# Substitutions in a nanobody against a Corynebacterium DUF3107 protein

The target is a DUF3107 domain-containing protein from Corynebacterium. The site spans a helix and a neighbouring strand, with some loops alongside. All structures and binding outcomes here are computational estimates, and none has been measured.

Target sequence: MQIKIGFTHNTRELQITSEKTQDEVLDQVRSFLADTNPAGTLELEGLKGTRHIVLREHVAYVEVGSASQGTVGFL

Starting nanobody: QVQLVESGGGLVQAGGSLRLSCAASGRSSDLFATGWFRQAPGKEREIVGAINVLTDRTYYADSVRGRVTISRDYAQNTVYLQMNSLKPEDTAVYYCAASSRLYARPTTRPEEYNYWGQGTQVTVSS

Predicted structure:
């Protein structure tokens, strides 16, 4: 599934294809967004063991891929 | 595509209460942020309040501070805006908005939302 990261200082998004489940990624993102330490990082695994590391202070938003089938709902 | 439908608007006397509803439907992603906006005649659309459902953080505009509450009903796929102590100045079209993006800060700007409802009229009489 796809993860997109938007940055405060750049209009380009970082796109990551993850083999993890949406729930696994959301747990990482929840912890990352809940912590306010500007030196904090989010590390996400892409395909073939690639790793993407971003600084909290650079992140404007995260978008986690969702089910393409089924009823929409507020989480 | 996600569709958002507001309901619960209407005419209410000053000092009264009103609960707006926003129902989501369609083939869609999960919605991680919900906001309520309003637009009075001749004015710009303004934030009323927002909730980030992943962090449970909320924001309410100063003009409605202490008078509104956003809540959710998972069983009905519905988000509510409870408005109390209504004033004539609260007269506006109220819009539900939602985003598939998760922001670290409250999502108070309209461009941060990628899904919008058609609006529901709230009229507060003196």
């Amino acid at each position: 599934m796809q993860i997109k990261i938007g940055f405060t200082h750049n209009t380009r998004e970082l796109q990551i294809t993850s083999e993890k489940t949406q729930d696994e990624v959301l747990d990482q993102v929840r912890s990352f967004l809940a912590d306010t330490n500007p030196a904090g990082t989010l590390e996400l695994e892409g395909l073939k063991g690639t790793r993407h590391i971003v600084l909290r202070e650079h992140v404007a938003y995260v978008e986690v891929g969702s089910a393409s089938q089924g009823t929409v709902g507020f989480l | 595509q996600v569709q958002l439908v507001e309901s619960g608007g209407g005419l209410v006397q000053a000092g009264g209460s009103l609960r707006l509803s926003c129902a989501a439907s369609g083939r869609s992603s999960d919605l991680f942020a919900t906001g309520w906006f309003r637009q009075a005649p001749g004015k710009e659309r303004e934030i009323v309040g927002a909730i980030n459902v992943l962090t449970d953080r909320t924001y309410y505009a100063d003009s409605v501070r202490g008078r509104v509450t956003i809540s959710r009903d998972y069983a009905q796929n519905t988000v509510y805006l409870q408005m109390n102590s209504l004033k004539p100045e609260d007269t506006a079209v109220y819009y539900c908005a939602a985003s598939s993006r998760l922001y670290a800060r409250p999502t108070t700007r309209p461009e941060e939302y990628n899904y919008w409802g058609q609006g529901t009229q709230v009229t507060v009489s003196s």

Numbering runs sequentially along each chain and follows no antibody scheme. At the start, the binder's CDR1 and CDR2 meet the target helix between Gln22 and Ala34, while CDR3 lies along the target strand from Tyr61 to Glu63 and reaches the target's Glu13. Each mutant is built on and compared with the reference, the best design so far.

1. S28Q and L54W. The binder's Ser28, in CDR1, has no lasting contact, while its Leu54, in CDR2, rests on the target's Val29 and Arg30. The mutant is predicted to associate about as readily as the reference, which stays. It docks differently: Gln28 meets the target's Leu26 and hydrogen-bonds to the Val64 backbone, and Trp54 lies against the target's Phe32, Leu33 and Val59. One set of contacts seems to have been traded for an equivalent one.

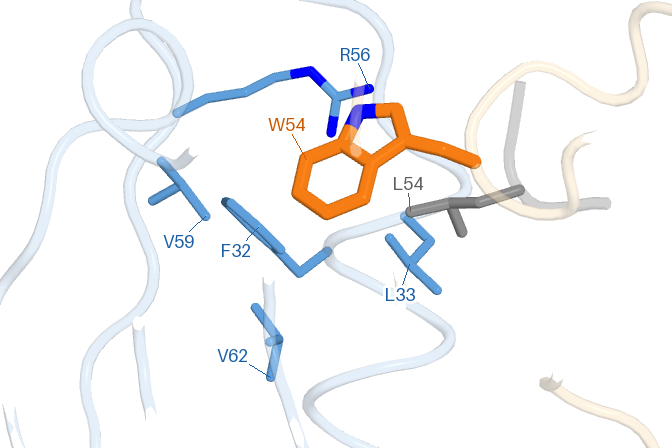
L54W near the target's Phe32, Leu33 and Val59, with the old binder laid onto the new pose, the old side chain gray, the new one orange and target residues blue. These views use one predicted model apiece and draw its polar contacts as dashes; the text counts only contacts that most of the models share.

2. A98Y. The binder's Ala98, at the base of CDR3, makes no steady contact with the target. The mutant is modelled as about as good a binder as the reference and is not kept. Although the nanobody moves somewhat, Tyr98 finds no partner either, so the ring probably adds nothing to the interface.

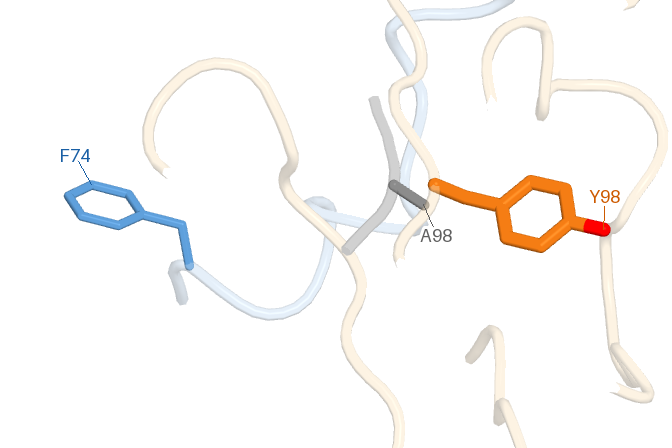
A98Y, shown with the target's Phe74.

3. L102F. The binder's Leu102, in CDR3, forms a main-chain hydrogen bond with the target's Val62. In this model, the substitution leaves the binder worse at binding, and it is dropped. Phe102 keeps that bond and touches the target's Leu26, Val29, Leu33 and Val62, but the binder is displaced. The ring suits this hydrophobic patch chemically, yet may be too bulky for the original seating.

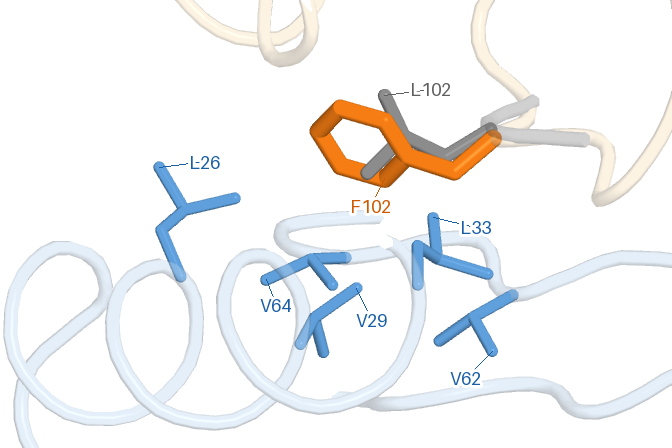
L102F among the target's Leu26, Val29, Leu33 and Val62.

4. S100N and Y103P. In CDR3, Ser100 hydrogen-bonds to the target's Glu63, and Tyr103 lies against the target's Tyr61. The pair yields a binder predicted to grip less firmly, so the reference stands. Asn100 and Pro103 only graze the target, although the binder's Ala104 settles against the target's Ala60 in the adjusted pose. Losing either the hydrogen bond or the aromatic contact could explain the decline.

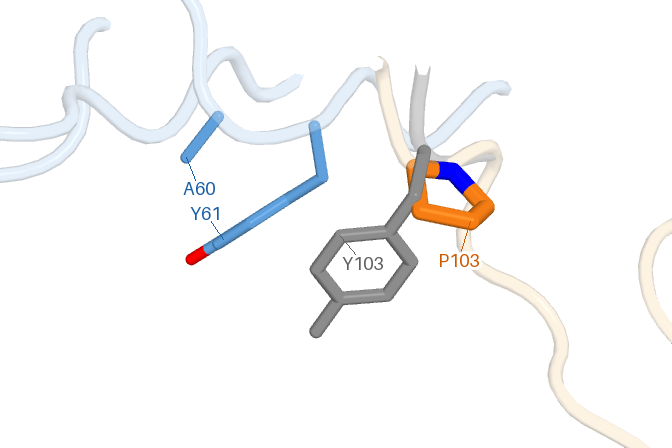
Y103P beside the target's Ala60 and Tyr61.

5. R101Y. The binder's Arg101, in CDR3, forms a salt bridge with the target's Glu13 and lies across its Tyr61 and Glu63. The mutant is computed to be a far weaker binder and is discarded. No reliable docking emerges, so its contacts cannot be read. Removing a positive charge from between acidic residues is a plausible cause.

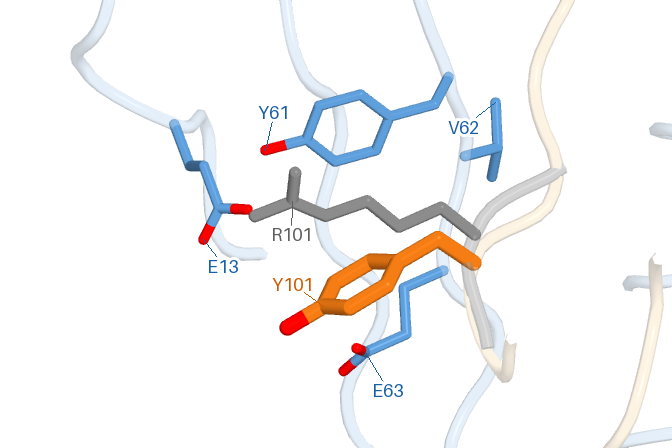
R101Y with the target's Glu13, Tyr61 and Glu63.

6. A104V. The binder's Ala104, in CDR3, just brushes the target's Leu33 and Ala60. The change is predicted to help binding, and this mutant becomes the reference. Val104 sits against the target's Val59 and Ala60 and forms a main-chain hydrogen bond with Ala60. Valine favors extended backbone, so it probably lengthens the pairing with the target strand while filling a little hydrophobic space. The gain comes despite the binder's Asp30 losing its hydrogen bond to the target's Gln22.

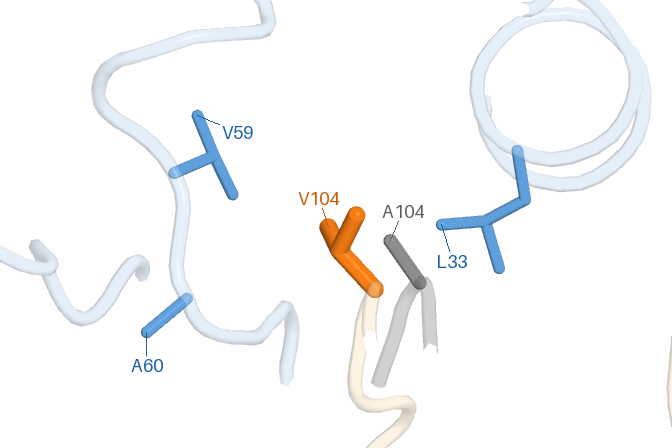
A104V next to the target's Leu33, Val59 and Ala60.

7. R57H and L102P. The binder's Arg57, in CDR2, touches the target's Ala34 and hydrogen-bonds to the backbone there and at Leu33. The binder's Leu102 contacts that same Leu33 and pairs with the target's Val62. The mutant is expected to associate far less readily and is set aside. The model cannot place it with confidence. Proline has no amide hydrogen for strand pairing, and histidine lacks arginine's reach, so either could be responsible.

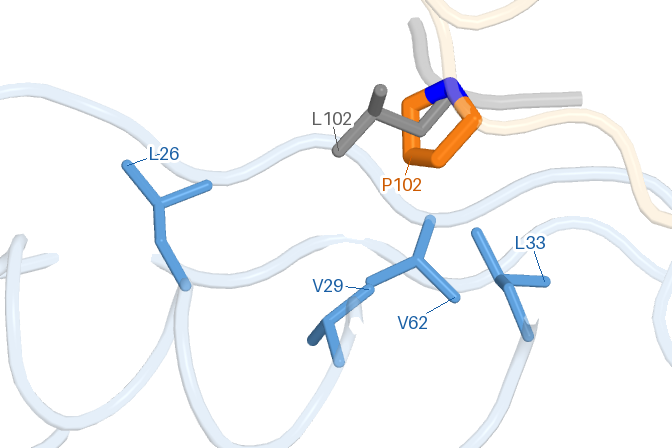
L102P with the target's Leu26, Val29, Leu33 and Val62.

8. S29T and V104F. The binder's Ser29, in CDR1, skims the target's Gln22, while Val104 contacts the target's Val59 and pairs with Ala60. This mutant is predicted to be a much worse binder, and the reference is unchanged. Thr29 has no steady partner. Phe104 reaches the target's Phe32, Leu33, Arg56 and Val59 but lacks the main-chain bond to Ala60. The ring may pry the strands apart, though Thr29 could also contribute.

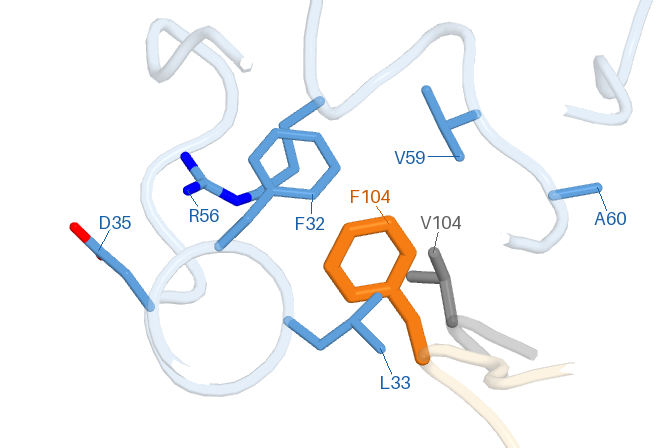
V104F among the target's Phe32, Leu33, Arg56, Val59 and Ala60.

9. T55V and N114S. The binder's Thr55, in CDR2, leans on the target's Leu33, and Asn114, late in CDR3, has no regular contact. In this model, the pair leaves the binder better at binding, and both substitutions are carried forward. Val55 now lies against the target's Arg30, while Ser114 stays out of contact and the binder's Arg57 loses its bond to the target's Ala34 backbone. Replacing a hydroxyl with a methyl may suit this largely hydrophobic helix face, but the substitutions are not tested separately.

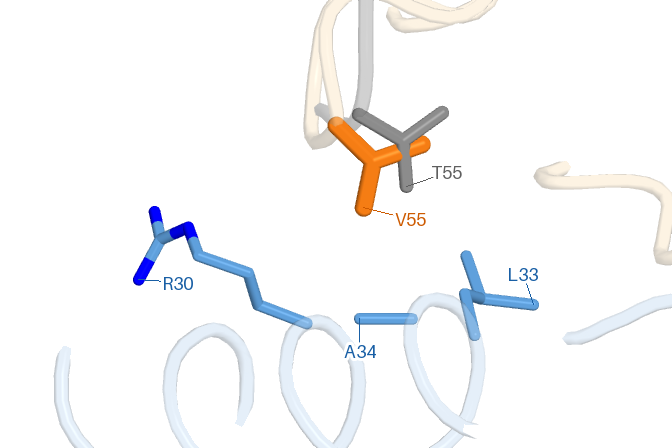
T55V beside the target's Arg30, Leu33 and Ala34.

10. R101H. In the current reference, the binder's Arg101 forms salt bridges with the target's Glu13 and Glu63 and rests on Tyr61. The substitution yields a binder predicted to hold on less firmly, and it is not retained. His101 still meets Tyr61 and hydrogen-bonds to Glu63, but the salt bridges go, the binder slips, and its Ser100 lets go of Glu63. A shorter, mostly neutral side chain seems unable to serve this acidic patch.

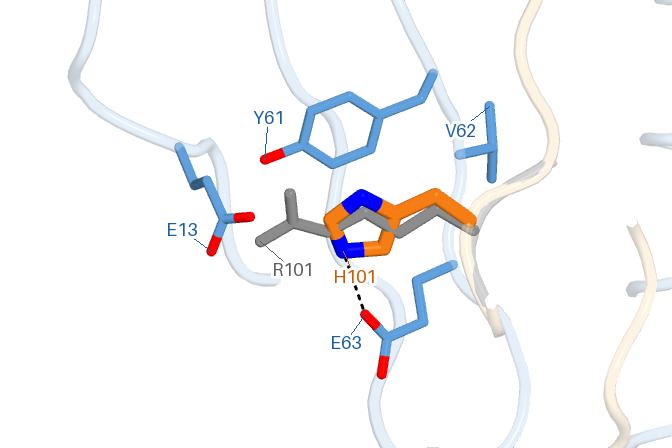
R101H with the target's Glu13, Tyr61 and Glu63.

11. R101V and V104M. The binder's Arg101 bridges the target's Glu13 and Glu63, and Val104 touches the target's Val59 and pairs with Ala60. The mutant is computed to bind far more weakly and is dropped. Val101 keeps only nonpolar contact with Tyr61 and Glu63. Met104 preserves the main-chain bond and extends to the target's Phe32, Leu33 and Arg56. Elsewhere, the binder's Asp30 picks up the target's Ser66, and Leu54 leaves the target's Val29. The missing charge is a likely cause, so methionine cannot be judged alone.

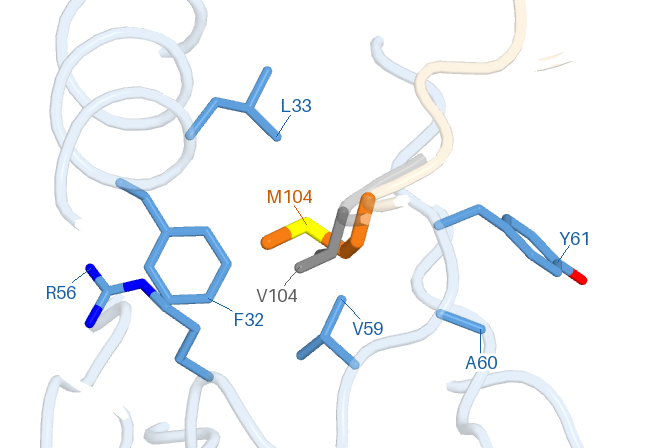
V104M among the target's Phe32, Leu33, Arg56, Val59 and Ala60.

12. R27H and L102V. The binder's Arg27, in CDR1, has no steady contact, while Leu102 touches the target's Leu33 and pairs with Val62. Together the changes are predicted to help binding, and the mutant becomes the reference. His27 also makes no contact. Val102 keeps the pairing and meets the target's Val29, while the binder's Val55 and Val104 now reach Leu33. The binder's Arg101 exchanges its salt bridge with the target's Glu63 for a hydrogen bond to Tyr61. A compact side chain at 102 may let its neighbours close in, though a contribution from His27 is not excluded.

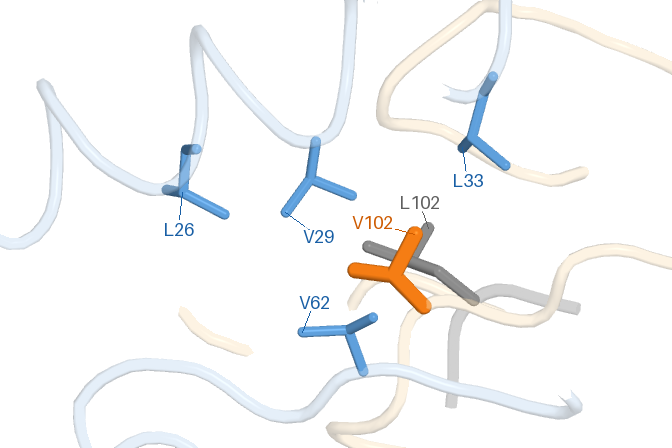
L102V among the target's Leu26, Val29, Leu33 and Val62.

13. S29L. The binder's Ser29 has no lasting contact in this reference. The mutant is expected to associate much less readily and is discarded. Leu29 makes no contact either, but the interface rearranges. The binder's Asp30 leaves the target's Gln22 for a salt bridge with Arg30, and the binder's Leu31 meets the target's Leu26 and Arg30. The binder's Leu54 loses its contact with the target's Val29 and its backbone hydrogen bond to Arg30. The effect looks indirect, perhaps through the shape of CDR1.

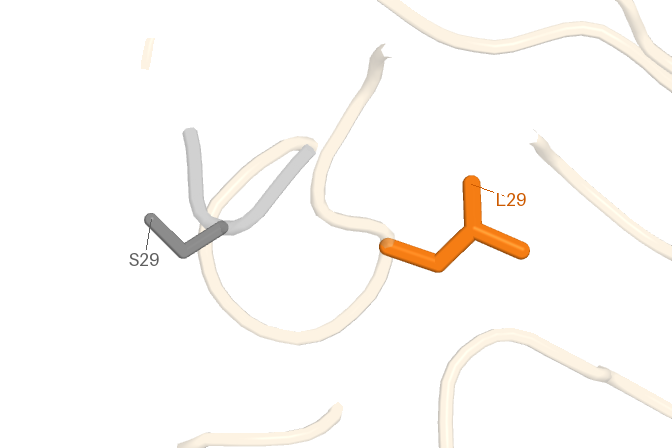
S29L, with the old binder laid onto the new pose and no target residue near enough to draw.

14. R101M and Y103M. The binder's Arg101 forms a salt bridge with the target's Glu13 and a hydrogen bond with Tyr61, which the binder's Tyr103 also touches. The mutant is modelled as a far worse binder, so the reference stays. Both methionines contact Tyr61, but the polar links vanish, the binder moves, and its Val104 loses the target's Leu33. Length without charge appears insufficient at 101, and the lost ring at 103 may add to the cost.

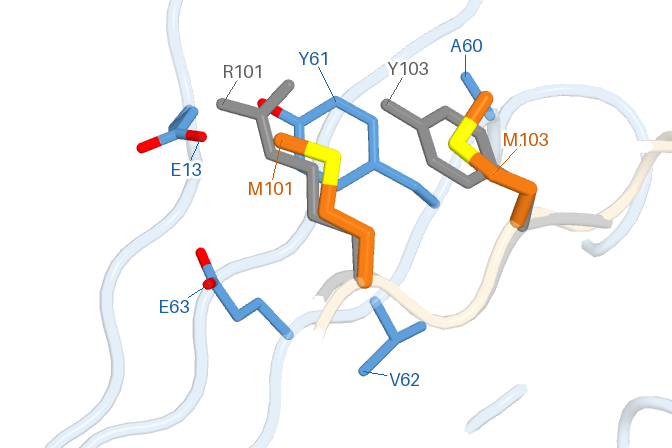
R101M and Y103M with the target's Glu13, Tyr61 and Glu63.

15. R101P and Y103K. Again the binder's Arg101 holds the target's Glu13, and it shares the target's Tyr61 with Tyr103. In this model, the pair leaves the binder far worse at binding, and neither substitution is kept. No trustworthy complex is obtained. Proline removes the charge at 101 and may distort the paired backbone, and a lysine at 103 apparently cannot compensate.

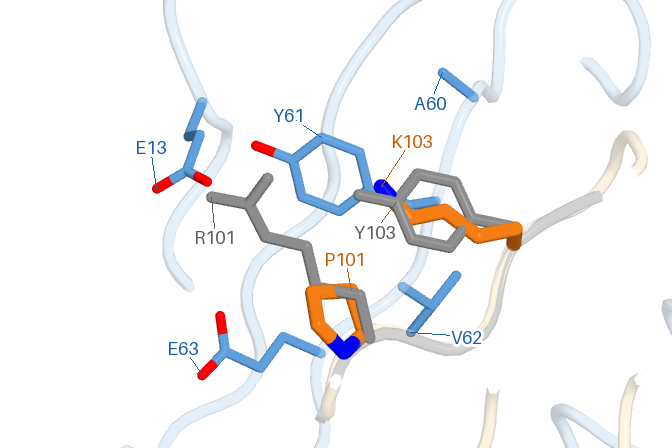
R101P and Y103K with the target's Glu13, Tyr61 and Glu63.

16. R101Y. This substitution now goes into the current reference, where the binder's Arg101 engages the target's Glu13, Tyr61 and Glu63. It yields a binder predicted to grip less firmly and is not adopted. This time the mutant does dock, slightly repositioned, with Tyr101 against Tyr61 and Glu63 but no link to Glu13. The intervening substitutions may cushion the loss, but a ring still seems a poor replacement for the charge.

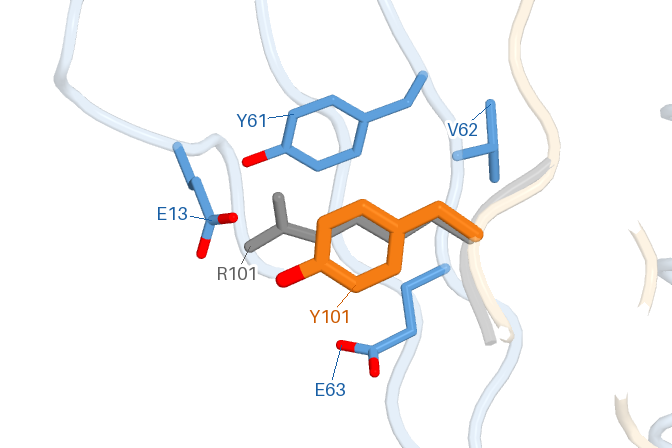
R101Y in the later design, with the target's Glu13, Tyr61 and Glu63.

17. A98W and V102W. The binder's Ala98 has no steady partner, while Val102 touches the target's Val29 and pairs with Val62. The mutant is computed to be a weaker binder, and the reference stands. Trp98 makes no contact, and Trp102 keeps only the main-chain bond. As the nanobody moves, its Phe32 loses the target's Leu26, its Val104 loses Leu33, and its Arg101 trades the Tyr61 hydrogen bond for a salt bridge with Glu63. Crowding at 102 would fit the phenylalanine result, although Trp98 may share the blame.

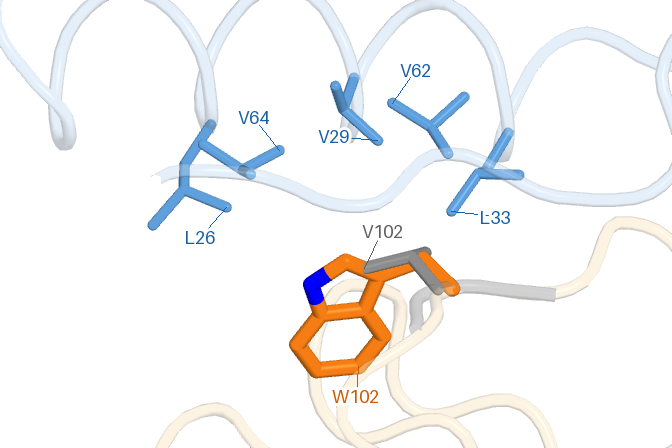
V102W with the target's Leu26, Val29, Leu33 and Val62.

18. S28N and A98Y. Neither Ser28 nor Ala98 of the binder has a steady target contact. The pair is predicted to hurt binding and is dropped. Asn28 reaches the target's Ser66, while Tyr98 again touches nothing consistently. In the altered pose, the binder's Leu54 and Val55 lose the target's Val29 and Arg30 respectively, and Arg101 again swaps its Tyr61 hydrogen bond for the Glu63 salt bridge. Loosening CDR2 may cost more than the new contacts return. A98Y was neutral in an earlier background, but that does not isolate S28N here.

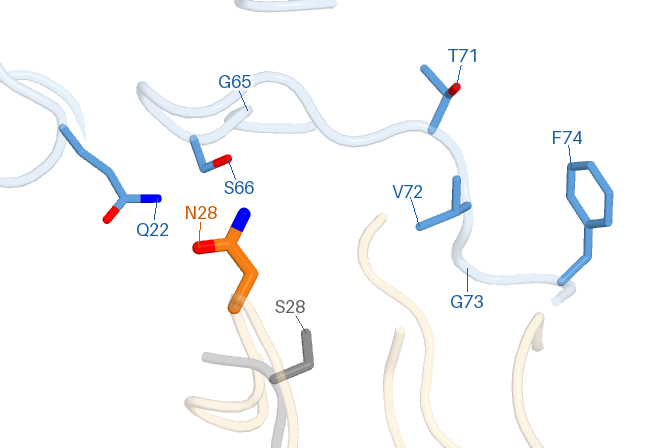
S28N near the target's Gln22, Ser66, Thr71 and Val72.

The best design overall is mutant 12, which carries R27H, T55V, L102V, A104V and N114S. It is predicted to bind far better than the starting nanobody, with a confidently modelled interface.

Final nanobody: QVQLVESGGGLVQAGGSLRLSCAASGHSSDLFATGWFRQAPGKEREIVGAINVLVDRTYYADSVRGRVTISRDYAQNTVYLQMNSLKPEDTAVYYCAASSRVYVRPTTRPEEYSYWGQGTQVTVSS

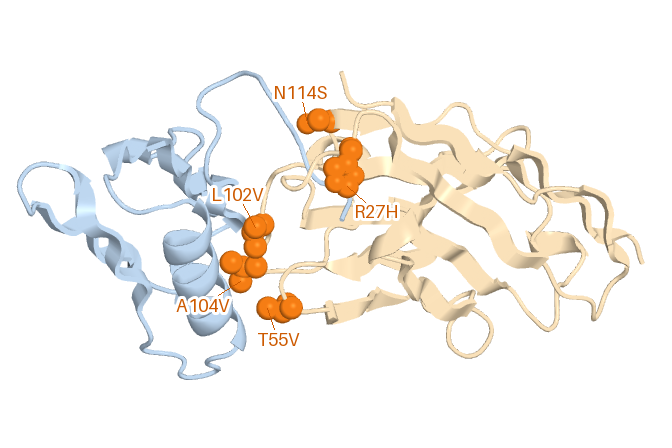
The whole final complex, with the target pale blue, the binder pale orange and the side chains that differ from the start as orange spheres.

The predictions favor a CDR3 that pairs with the target strand, with binder positions 102 and 104 making main-chain hydrogen bonds to the target's Val62 and Ala60. Valine suits both, reaching the target's Val29 from 102 and its Leu33 and Val59 from 104, though only A104V is tested alone. The predictions also favor arginine at 101, facing the target's Glu13, Tyr61 and Glu63, since every mutant that replaces it fares worse. The binder's Ser100 and Tyr103 support it by contacting Glu63 and Tyr61, although neither is changed in isolation.

Along the target helix, the favored design presents hydrophobic Phe32, Leu54 and Val55 to the target's Leu26, Val29, Arg30 and Leu33. Its Asp30 hydrogen-bonds to the target's Gln22, and its Arg57 to the Leu33 backbone. The models argue against losing the charge at binder position 101, placing large rings at 102 or 104, putting proline in the paired stretch, or introducing leucine at 29. Extra contacts tend not to improve predicted binding when they unseat the existing ones.